The target is a DUF4440 domain-containing protein.

Target sequence: MSHQTPKPNELADEWAAAELGGDTASLKGIMADDFVAVGPRGFVLTKEQWISRHEAGNLKYGSFGLDEAEVRIYEDAAIMVCRQTAAGVYEDENGRYDIDESFRATLIFVKQDGSWRLAGLQLSPILGRP

Starting minibinder sequence: SELDRMPSEILGDFIDMMAAYESEVKKIKEENPGLSEEEIEKRAEELREEYMREFEEELEEYRRARQ

Folding the sequences together gives this model.
């Protein structure tokens, strides 16, 4: 029996859980090979660069979640607009920084070979929030 | 108040920048197996200084705007 593949909402939840746990193996399977992320001030990362955020041991999330999600599906593409919230610590030789963030997030999904993949992420500051 | 606290979008940029830096250092090592560890470290340090200069300018601009 073939296993049912995740739909965009389920895939986003899996992605958030993988981010929370620093689970790079799961991230590699969730994200499209040509994934691109755009950070809250416009810094652009490839899939490999995004995943590497978890490889140096500097980033530790205590929470990471998506809520206020609205999804629109267009055959082999889907767009989710949601709120991404996260808390944790980033620490390296330059210092220790508390993470307490909330961003408007746009997630782009594509269906490839019958499976949904996360192909894009754009983050923006939410106006009027610290 | 947390006036010295880095705003989320600036910290987000810093984290992303450091990921790009570490990824580039990893590529340097993988693509240049004949380089000594000392040569790798020198290239990595030059690259780090370039990234940190850009970040420090961004942080300074943020602090100036809050005055």
């Amino acid at each position: 029996m073939s296993h049912q593949t995740p739909k965009p909402n389920e895939l986003a939840d899996e992605w958030a859980a993988a981010e929370l746990g620093g689970d790079t193996a799961s991230l590699k399977g969730i994200m499209a090979d040509d994934f691109v992320a755009v950070g809250p001030r416009g810094f652009v990362l490839t899939k490999e660069q995004w995943i590497s955020r978890h490889e140096a041991g500097n980033l530790k999330y205590g929470s990471f979640g998506l809520d206020e999600a609205e999804v629109r599906i267009y055959e082999d593409a889907a767009i989710m607009v949601c709120r991404q919230t996260a808390a944790g610590v980033y620490e390296d030789e330059n210092g220790r920084y508390d993470i307490d963030e909330s961003f408007r997030a746009t997630l782009i999904f594509v269906k490839q070979d019958g499976s949904w993949r996360l192909a894009g992420l754009q983050l923006s500051p939410i106006l009027g929030r610290p | 108040s947390e006036l010295d606290r880095m705003p989320s979008e600036i910290l987000g940029d810093f984290i992303d920048m450091m990921a790009a830096y570490e990824s580039e250092v990893k590529k340097i090592k993988e693509e240049n197996p004949g380089l000594s560890e000392e040569e790798i470290e020198k290239r990595a340090e030059e690259l780090r200084e370039e990234y940190m200069r850009e970040f420090e300018e961004e942080l300074e601009e943020y602090r100036r705007a809050r005055q």

The structures here are computed rather than measured, so read every effect on binding as a prediction.

## Step 1

How does the starting design, our first incumbent, respond to E9I, A19D and A20H in helix 1 and R48H in helix 2?

The result is a predicted loss, and the incumbent stays. The variant cannot be placed reliably on the target. Originally, binder Glu9 lies against target Pro40 and Arg41, Ala19 against Arg53, and Ala20 against Phe43, while Arg48 pairs with Glu93. Larger side chains may crowd the alanine sites, but no single substitution can be blamed.

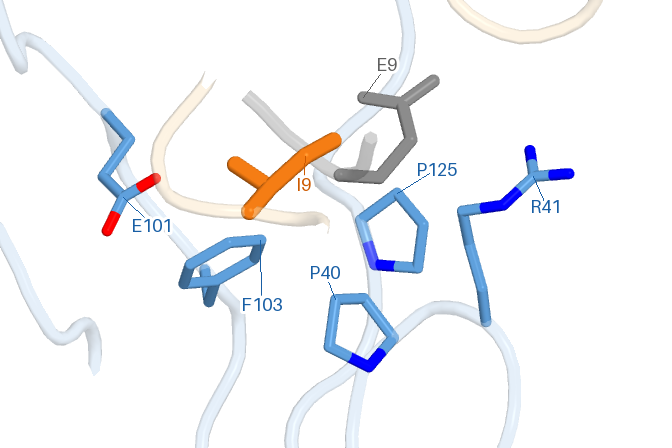
E9I is shown near target Pro40 and Arg41, with the old side chain gray, the new one orange and target residues blue. These views use one predicted model apiece and draw its polar contacts as dashes; a bond that most other predictions lack is treated as absent in the text.

## Step 2

What follows from I15Q and K26H, both in helix 1?

The pair is predicted to be severely damaging and is dropped, with the binding mode left uncertain. In the incumbent, Ile15 rests against target Tyr90 and Ile99, whereas Lys26 only grazes Glu55. A polar amide on that hydrophobic patch is the likelier problem.

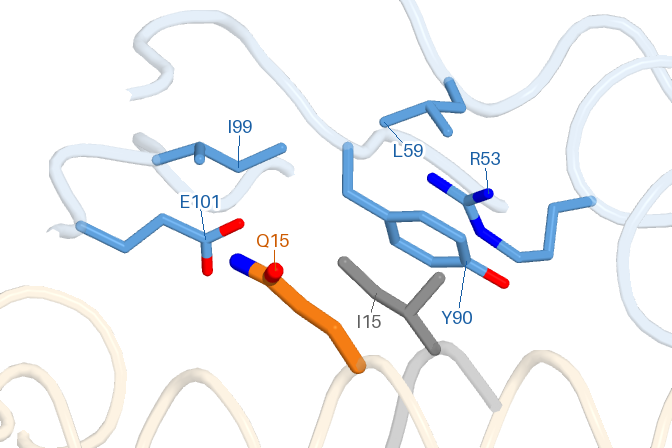
I15Q is shown with target Arg53, Leu59, Tyr90 and Ile99.

## Step 3

How does helix 1 take L11D, A19S and A20K?

This variant is predicted to bind more weakly and is set aside. No dependable complex emerges. Binder Leu11 normally meets target Tyr97 and Ile99, where aspartate would trade hydrophobic contact for a charge that is costly to bury. Enlarging the alanines beside target Arg53 and Phe43 may also contribute.

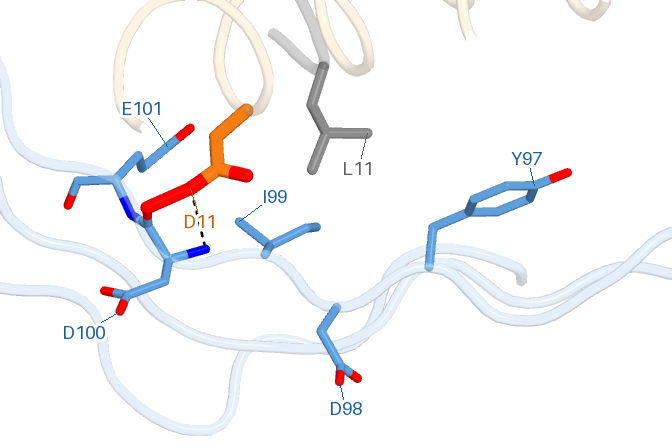
L11D is shown beside target Tyr97, Ile99 and Asp100.

## Step 4

What do F14M in helix 1 and E58Y in helix 2 do together?

They are predicted to be tolerated, with essentially no change, so the incumbent remains. Binder Met14 keeps phenylalanine's contact with target Tyr90 and also reaches Tyr97. Tyr58 still lies against target Arg41, but offers a hydrogen bond where glutamate made a salt bridge. Each may be an adequate replacement, or their effects may cancel.

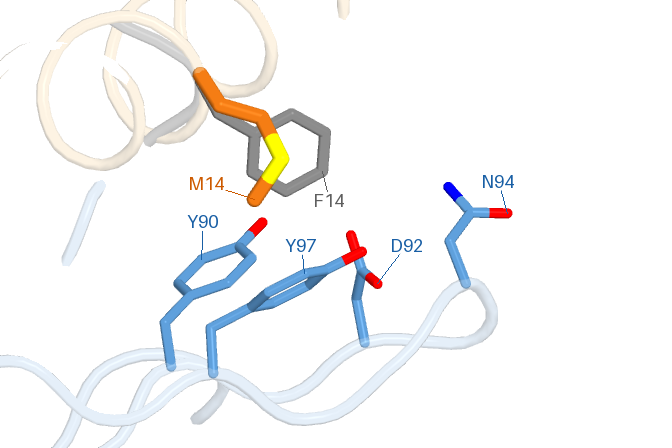
F14M is shown with target Tyr90, Asp92 and Tyr97.

## Step 5

What happens with R5E in the opening loop and I10V, F14L and I15L in helix 1?

A predicted loss follows, and none is kept. The complex is too uncertain to read. R5E reverses a charge that paired with target Asp100, inviting repulsion. The others reshape hydrophobic side chains touching target Arg41, Tyr90 and Ile99, where even conservative changes could spoil the fit.

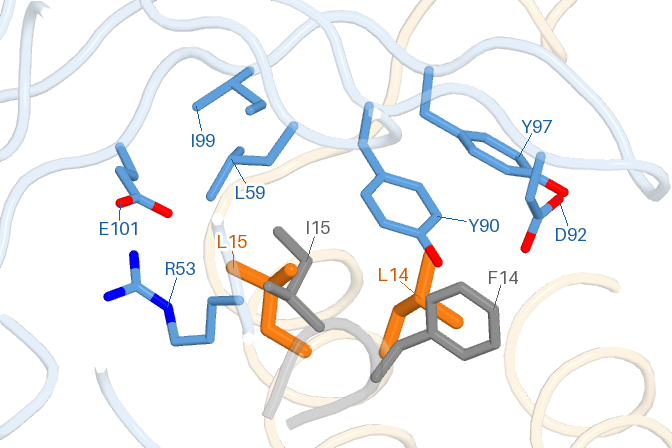
I15L and F14L are shown near target Tyr90, Tyr97 and Ile99.

## Step 6

How do R5H in the loop and M17F and A19E in helix 1 fare?

They bring a large predicted loss and are discarded. With no trustworthy placement, only the old contacts offer clues. Histidine, mostly uncharged, would weaken the pairing with target Asp100, and phenylalanine puts a rigid ring where flexible methionine met Phe43. Glutamate might attract target Arg53, but could be too long for alanine's place.

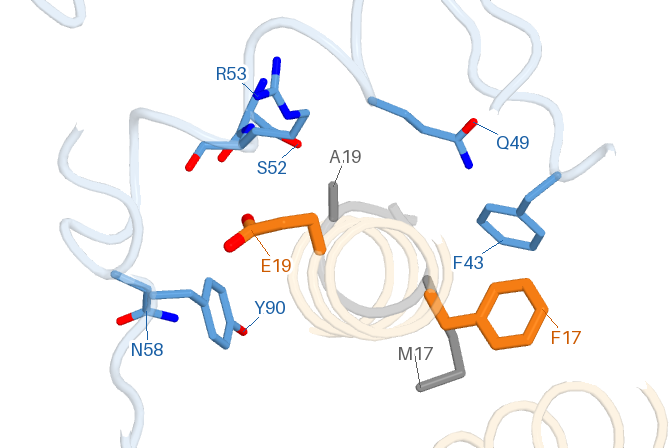
A19E and M17F are shown with target Phe43, Ser52 and Arg53.

## Step 7

What is the effect of M6L in the loop with S8V, I15V and A19H in helix 1?

Binding is predicted to be much weaker, so the incumbent stands. The variant finds no convincing position. Valine lacks the hydroxyl of binder Ser8, which hydrogen-bonds to the backbone of target Asp100. Leu6 and Val15 alter the hydrophobic contacts with target Tyr97, Tyr90 and Ile99, and His19 adds bulk near Arg53. Their effects cannot be separated.

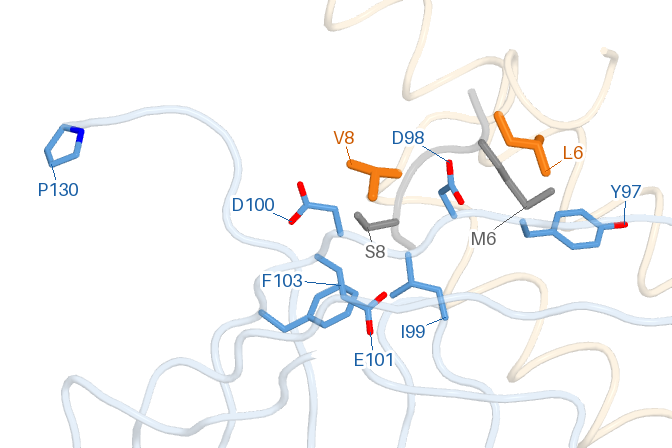
S8V and M6L are shown beside target Tyr97, Asp100, Glu101 and Phe103.

## Step 8

What comes of S8P and D16N in helix 1?

The pair gives a large predicted gain and becomes the incumbent. Binder Pro8 gives up serine's hydrogen bond to target Asp100 but still touches Glu101 and Phe103. At the start of a helix, proline may usefully stiffen the backbone.

Binder Asn16 sits against target Phe43 and Leu45 as aspartate did, and a neutral amide should be easier to bury there. Binder Ala20 also gains contact with target Gln49. Either substitution could account for most of the benefit.

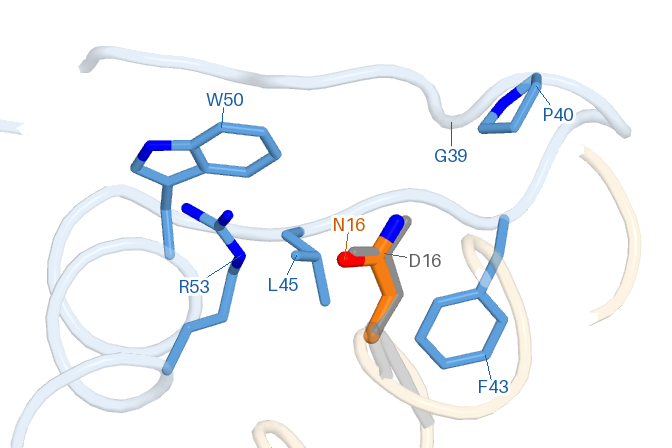
D16N is shown with target Phe43, Leu45, Trp50 and Arg53.

## Step 9

How does the new incumbent handle A20V in helix 1 and E46P in helix 2?

The combination is predicted to be damaging and is not kept. Binder Val20 touches target Phe43 and Gln49 just as alanine does, and position 46 has no lasting target contact either way. The contacts do not explain the loss, though a proline inside helix 2 could distort the binder.

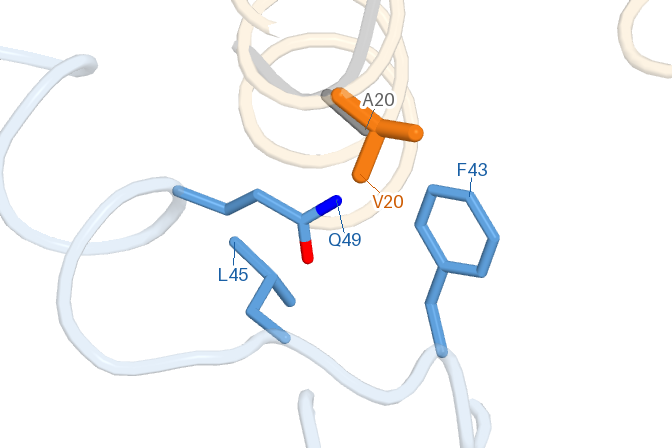
A20V is shown near target Phe43, Leu45 and Gln49.

## Step 10

What results from D13I, A20W, S23N and K27H along helix 1?

The result is a large predicted loss, and the variant is dropped. Its docking is unreliable. Tryptophan is a big replacement for binder Ala20, which lies against target Phe43 and Gln49, and Asn23 adds bulk near that same glutamine. Crowding is plausible, as is a cost from removing the acidic Asp13 beside target Arg41.

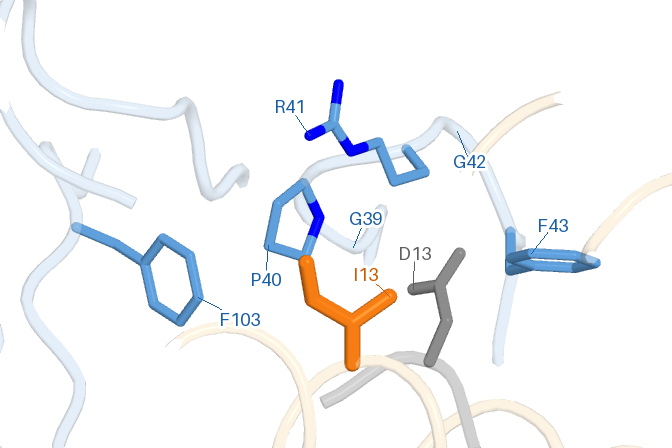
D13I is shown with target Pro40, Arg41 and Phe43.

## Step 11

How do P8Y, I10Q and N16F in helix 1 combine with Y62Q in helix 2?

They are predicted to be highly damaging, and the incumbent is retained. No clear binding mode survives. Aromatic rings replace compact residues against target Glu101 and Phe103 (position 8) and Phe43 and Leu45 (position 16), perhaps overfilling both sites. The glutamines also remove hydrophobic surface near target Arg41.

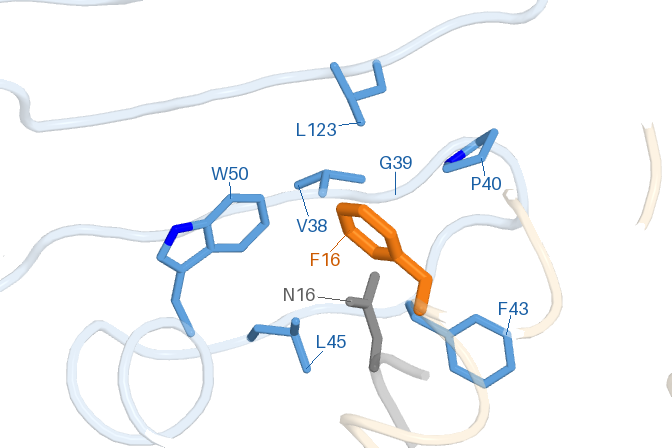
N16F is shown among target Pro40, Phe43, Leu45 and Trp50.

## Step 12

What do G12Q, F14Y and S23A do in helix 1?

This variant is predicted to bind more tightly and takes over as incumbent. Where glycine hardly reached target Pro40, binder Gln12 contacts Pro40 and Phe103 and hydrogen-bonds to Arg53 and Glu101. Tyr14 keeps its ring against target Tyr90 and adds hydrogen bonds to Asp92 and Asn94.

Binder Ala23, which suits a helix better than serine, touches target Glu48 as well as Gln49, and Asn16 gains a hydrogen bond to target Arg53. Filling space and satisfying polar groups probably both help.

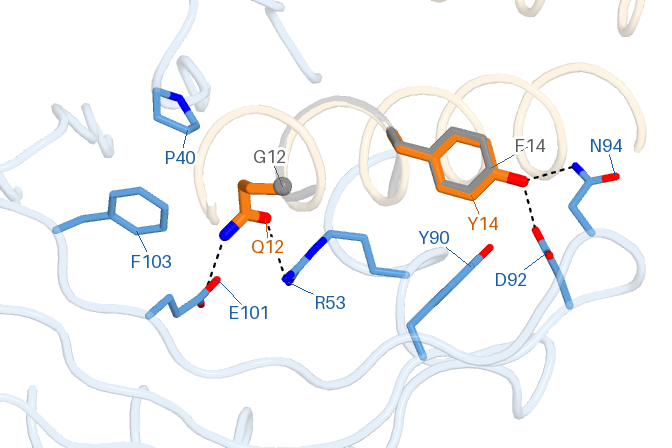
F14Y and G12Q are shown with target Pro40, Arg53, Tyr90, Asp92, Asn94 and Glu101.

## Step 13

What follows from M18L and A19G in helix 1 with R48K and A65E in helix 2?

The set is predicted to be advantageous and is carried forward as the incumbent. Binder Leu18 sits against target Tyr90, which methionine only brushed. Lys48 preserves the salt bridge to target Glu93, and Glu65 forms a new one with Arg41.

Gly19 gives up alanine's contact with target Arg53 and its backbone hydrogen bond to Ser52, yet the missing methyl may let the helix settle differently. Binder Ile15 now reaches target Arg53 and Leu59, and Gln12 reaches Leu123, although Gln12 and Asn16 lose their hydrogen bonds to Arg53. The credit belongs to the set.

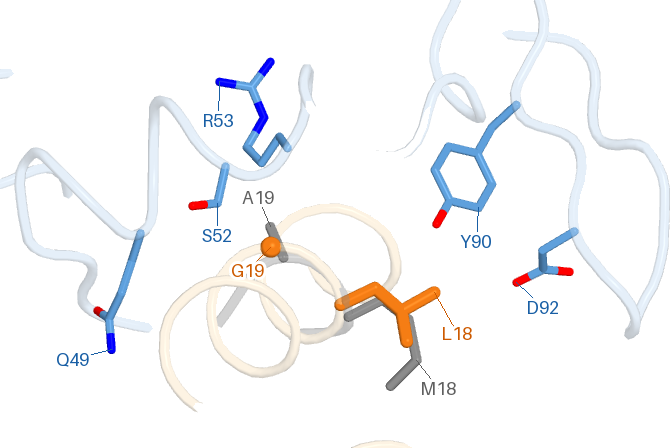
A19G and M18L are shown beside target Ser52, Arg53 and Tyr90.

## Step 14

How do P8T, L11M and D13E in helix 1 fare alongside E65Q in helix 2?

They give a predicted loss and are left behind. Binder Glu13 makes closer contact with target Arg41 and Phe43 than aspartate does, but Thr8 loses Phe103, Met11 loses Ile99, and neutral Gln65 cannot keep the salt bridge to Arg41. Binder Met6, Gln12 and Ile15 also shed contacts, suggesting a looser fit overall.

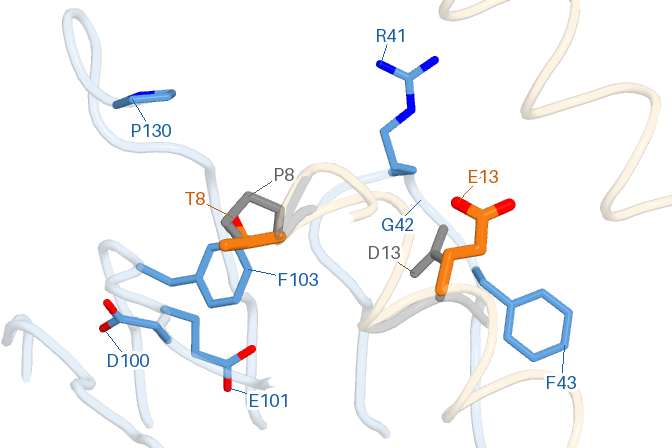
D13E and P8T are shown with target Arg41, Phe43, Glu101 and Phe103.

## Step 15

What happens with M6E in the loop and Q12L, I15F and G19I in helix 1?

The variant is predicted to bind far more weakly and is rejected. Its position on the target is unresolved. Binder Ile15 already contacts target Arg53, Leu59, Tyr90 and Ile99, so phenylalanine may not fit, particularly with isoleucine replacing nearby Gly19. Leu12 also removes an amide near target Phe103, and Glu6 puts charge where methionine met Tyr97.

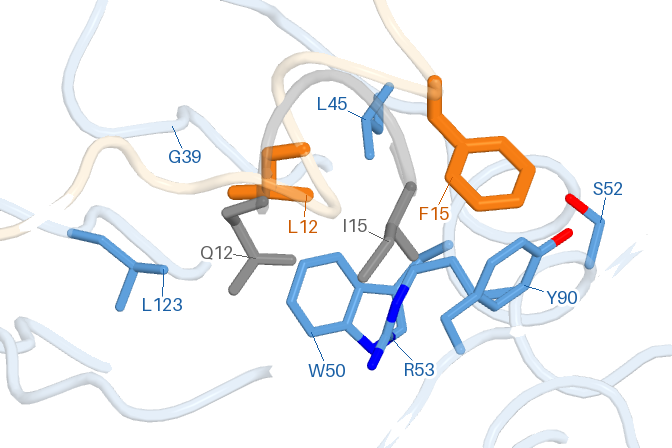
Q12L and I15F are shown near target Trp50, Arg53, Tyr90 and Leu123.

## Step 16

What is the effect of M17F in helix 1 and Y51S in helix 2?

A large predicted loss leaves the incumbent in place. Binder Met17 and Tyr51 both lie against target Phe43. Phe17 maintains that contact, but serine is too short to stand in for tyrosine. Binder Pro8 and Ile15 also lose target Phe103 and Ile99, respectively. Removing the tyrosine may be costly, though M17F also featured in the loss at step 6.

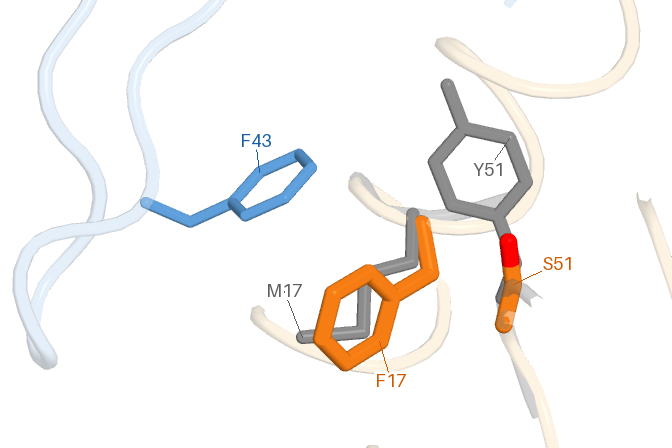
M17F and Y51S are shown beside target Phe43.

## Step 17

How does the binder respond to E9D and Y14L in helix 1 with E58D and E65K in helix 2?

The set is predicted to be strongly damaging and is not adopted. Binder Asp9 gains a salt bridge to target Arg41, but the shorter Asp58 and the positive Lys65 lose theirs. Leu14 retains target Tyr90 and Tyr97 but cannot hydrogen-bond to Asp92 or Asn94, and binder Lys48 parts from Glu93. The new pairing apparently cannot offset these losses.

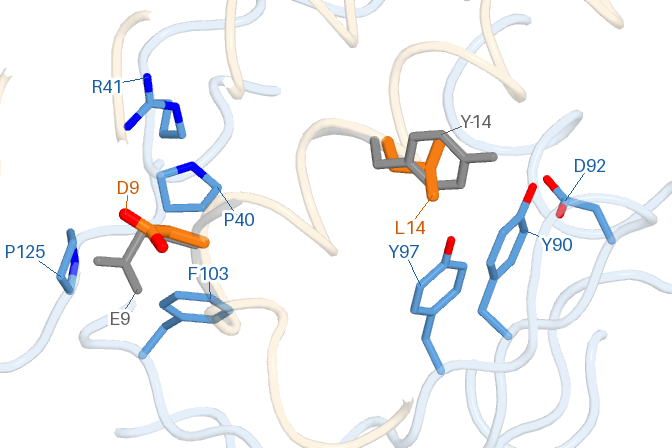
Y14L and E9D are shown with target Pro40, Arg41, Tyr90 and Asp92.

## Step 18

What comes of P8W and N16L in helix 1 with E54F in helix 2?

Much weaker binding is predicted, and the incumbent stays. Binder Trp8 and Leu16 keep their predecessors' contacts and add target Pro125 and Trp50, respectively, while Phe54 makes no steady contact where glutamate skimmed Phe43. Binder Ile15, however, loses target Ile99. The contacts explain little, though the added bulk may shift the helix.

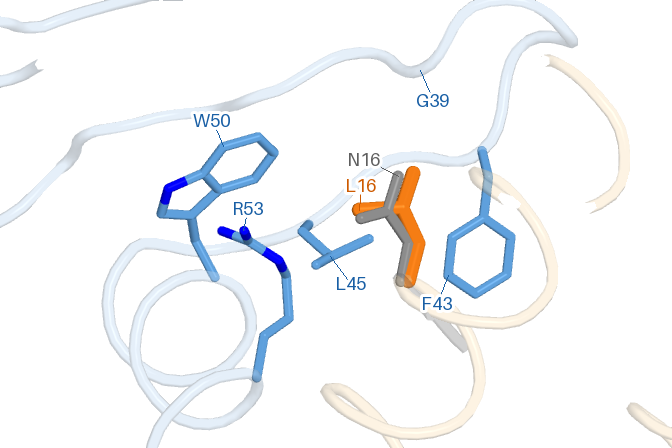
N16L is shown with target Phe43, Leu45 and Trp50.

## Step 19

What do G19S in helix 1 and Y62I in helix 2 do?

They produce a large predicted loss and are discarded. Binder Ser19 hydrogen-bonds to the backbone of target Gln49 and Arg53, and Gln12 and Asn16 regain hydrogen bonds to Arg53. Yet binder Ile15 loses target Arg53, Leu59 and Ile99, and Ile62 scarcely reaches Arg41, against which tyrosine rested. The lost packing seems to outweigh the added hydrogen bonds.

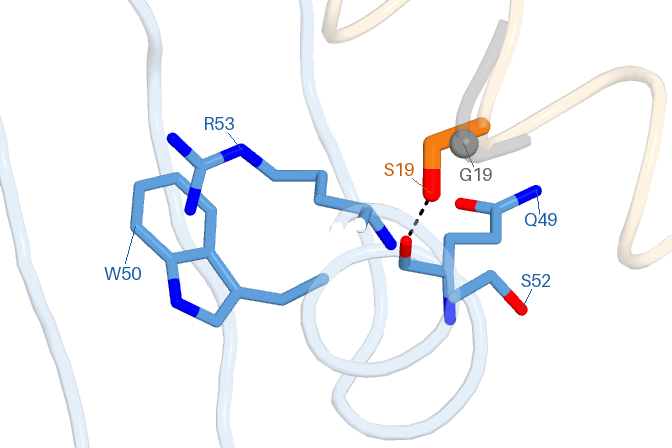
G19S is shown near target Gln49, Ser52 and Arg53.

## What the predictions favor

The best design comes from step 13 and is predicted to bind much more tightly than the start, with a confidently modeled interface. It carries S8P, G12Q, F14Y, D16N, M18L, A19G, S23A, R48K and A65E.

Final sequence: SELDRMPPEILQDYINMLGAYEAEVKKIKEENPGLSEEEIEKRAEELKEEYMREFEEELEEYRRERQ

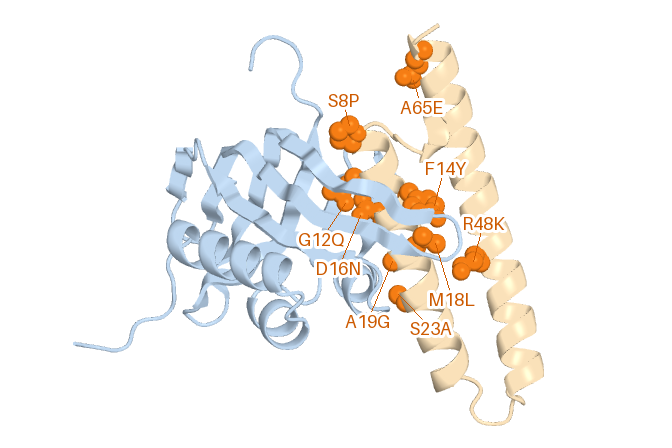
The whole final complex is shown with the target pale blue, the binder pale orange and side chains that differ from the start as orange spheres.

Every step combines substitutions, so preferences at individual positions remain inferences. Helix 1 carries most of the interface. The predictions favor well-fitted hydrophobic side chains at binder positions 6, 11, 15 and 18, covering target Tyr90, Tyr97 and Ile99, with isoleucine at 15. Tyrosine at 14 joins that patch and hydrogen-bonds to target Asp92 and Asn94.

They also favor proline at binder position 8, glutamine at 12 beside target Pro40 and Phe103, and compact, neutral asparagine at 16 against Phe43 and Leu45. Positions 19, 20 and 23 do best as glycine or alanine. Binder Met17 and Tyr51 flank target Phe43. Target Arg41 suits glutamates at binder positions 58 and 65 with tyrosine at 62, while target Glu93 pairs with a positive side chain at 48.

The predictions argue against bulky residues at binder positions 8, 16, 19 and 20, polar replacements at 11 and 15, proline within helix 2, and trading away hydrophobic packing or the salt bridges to target Arg41 for new contacts elsewhere.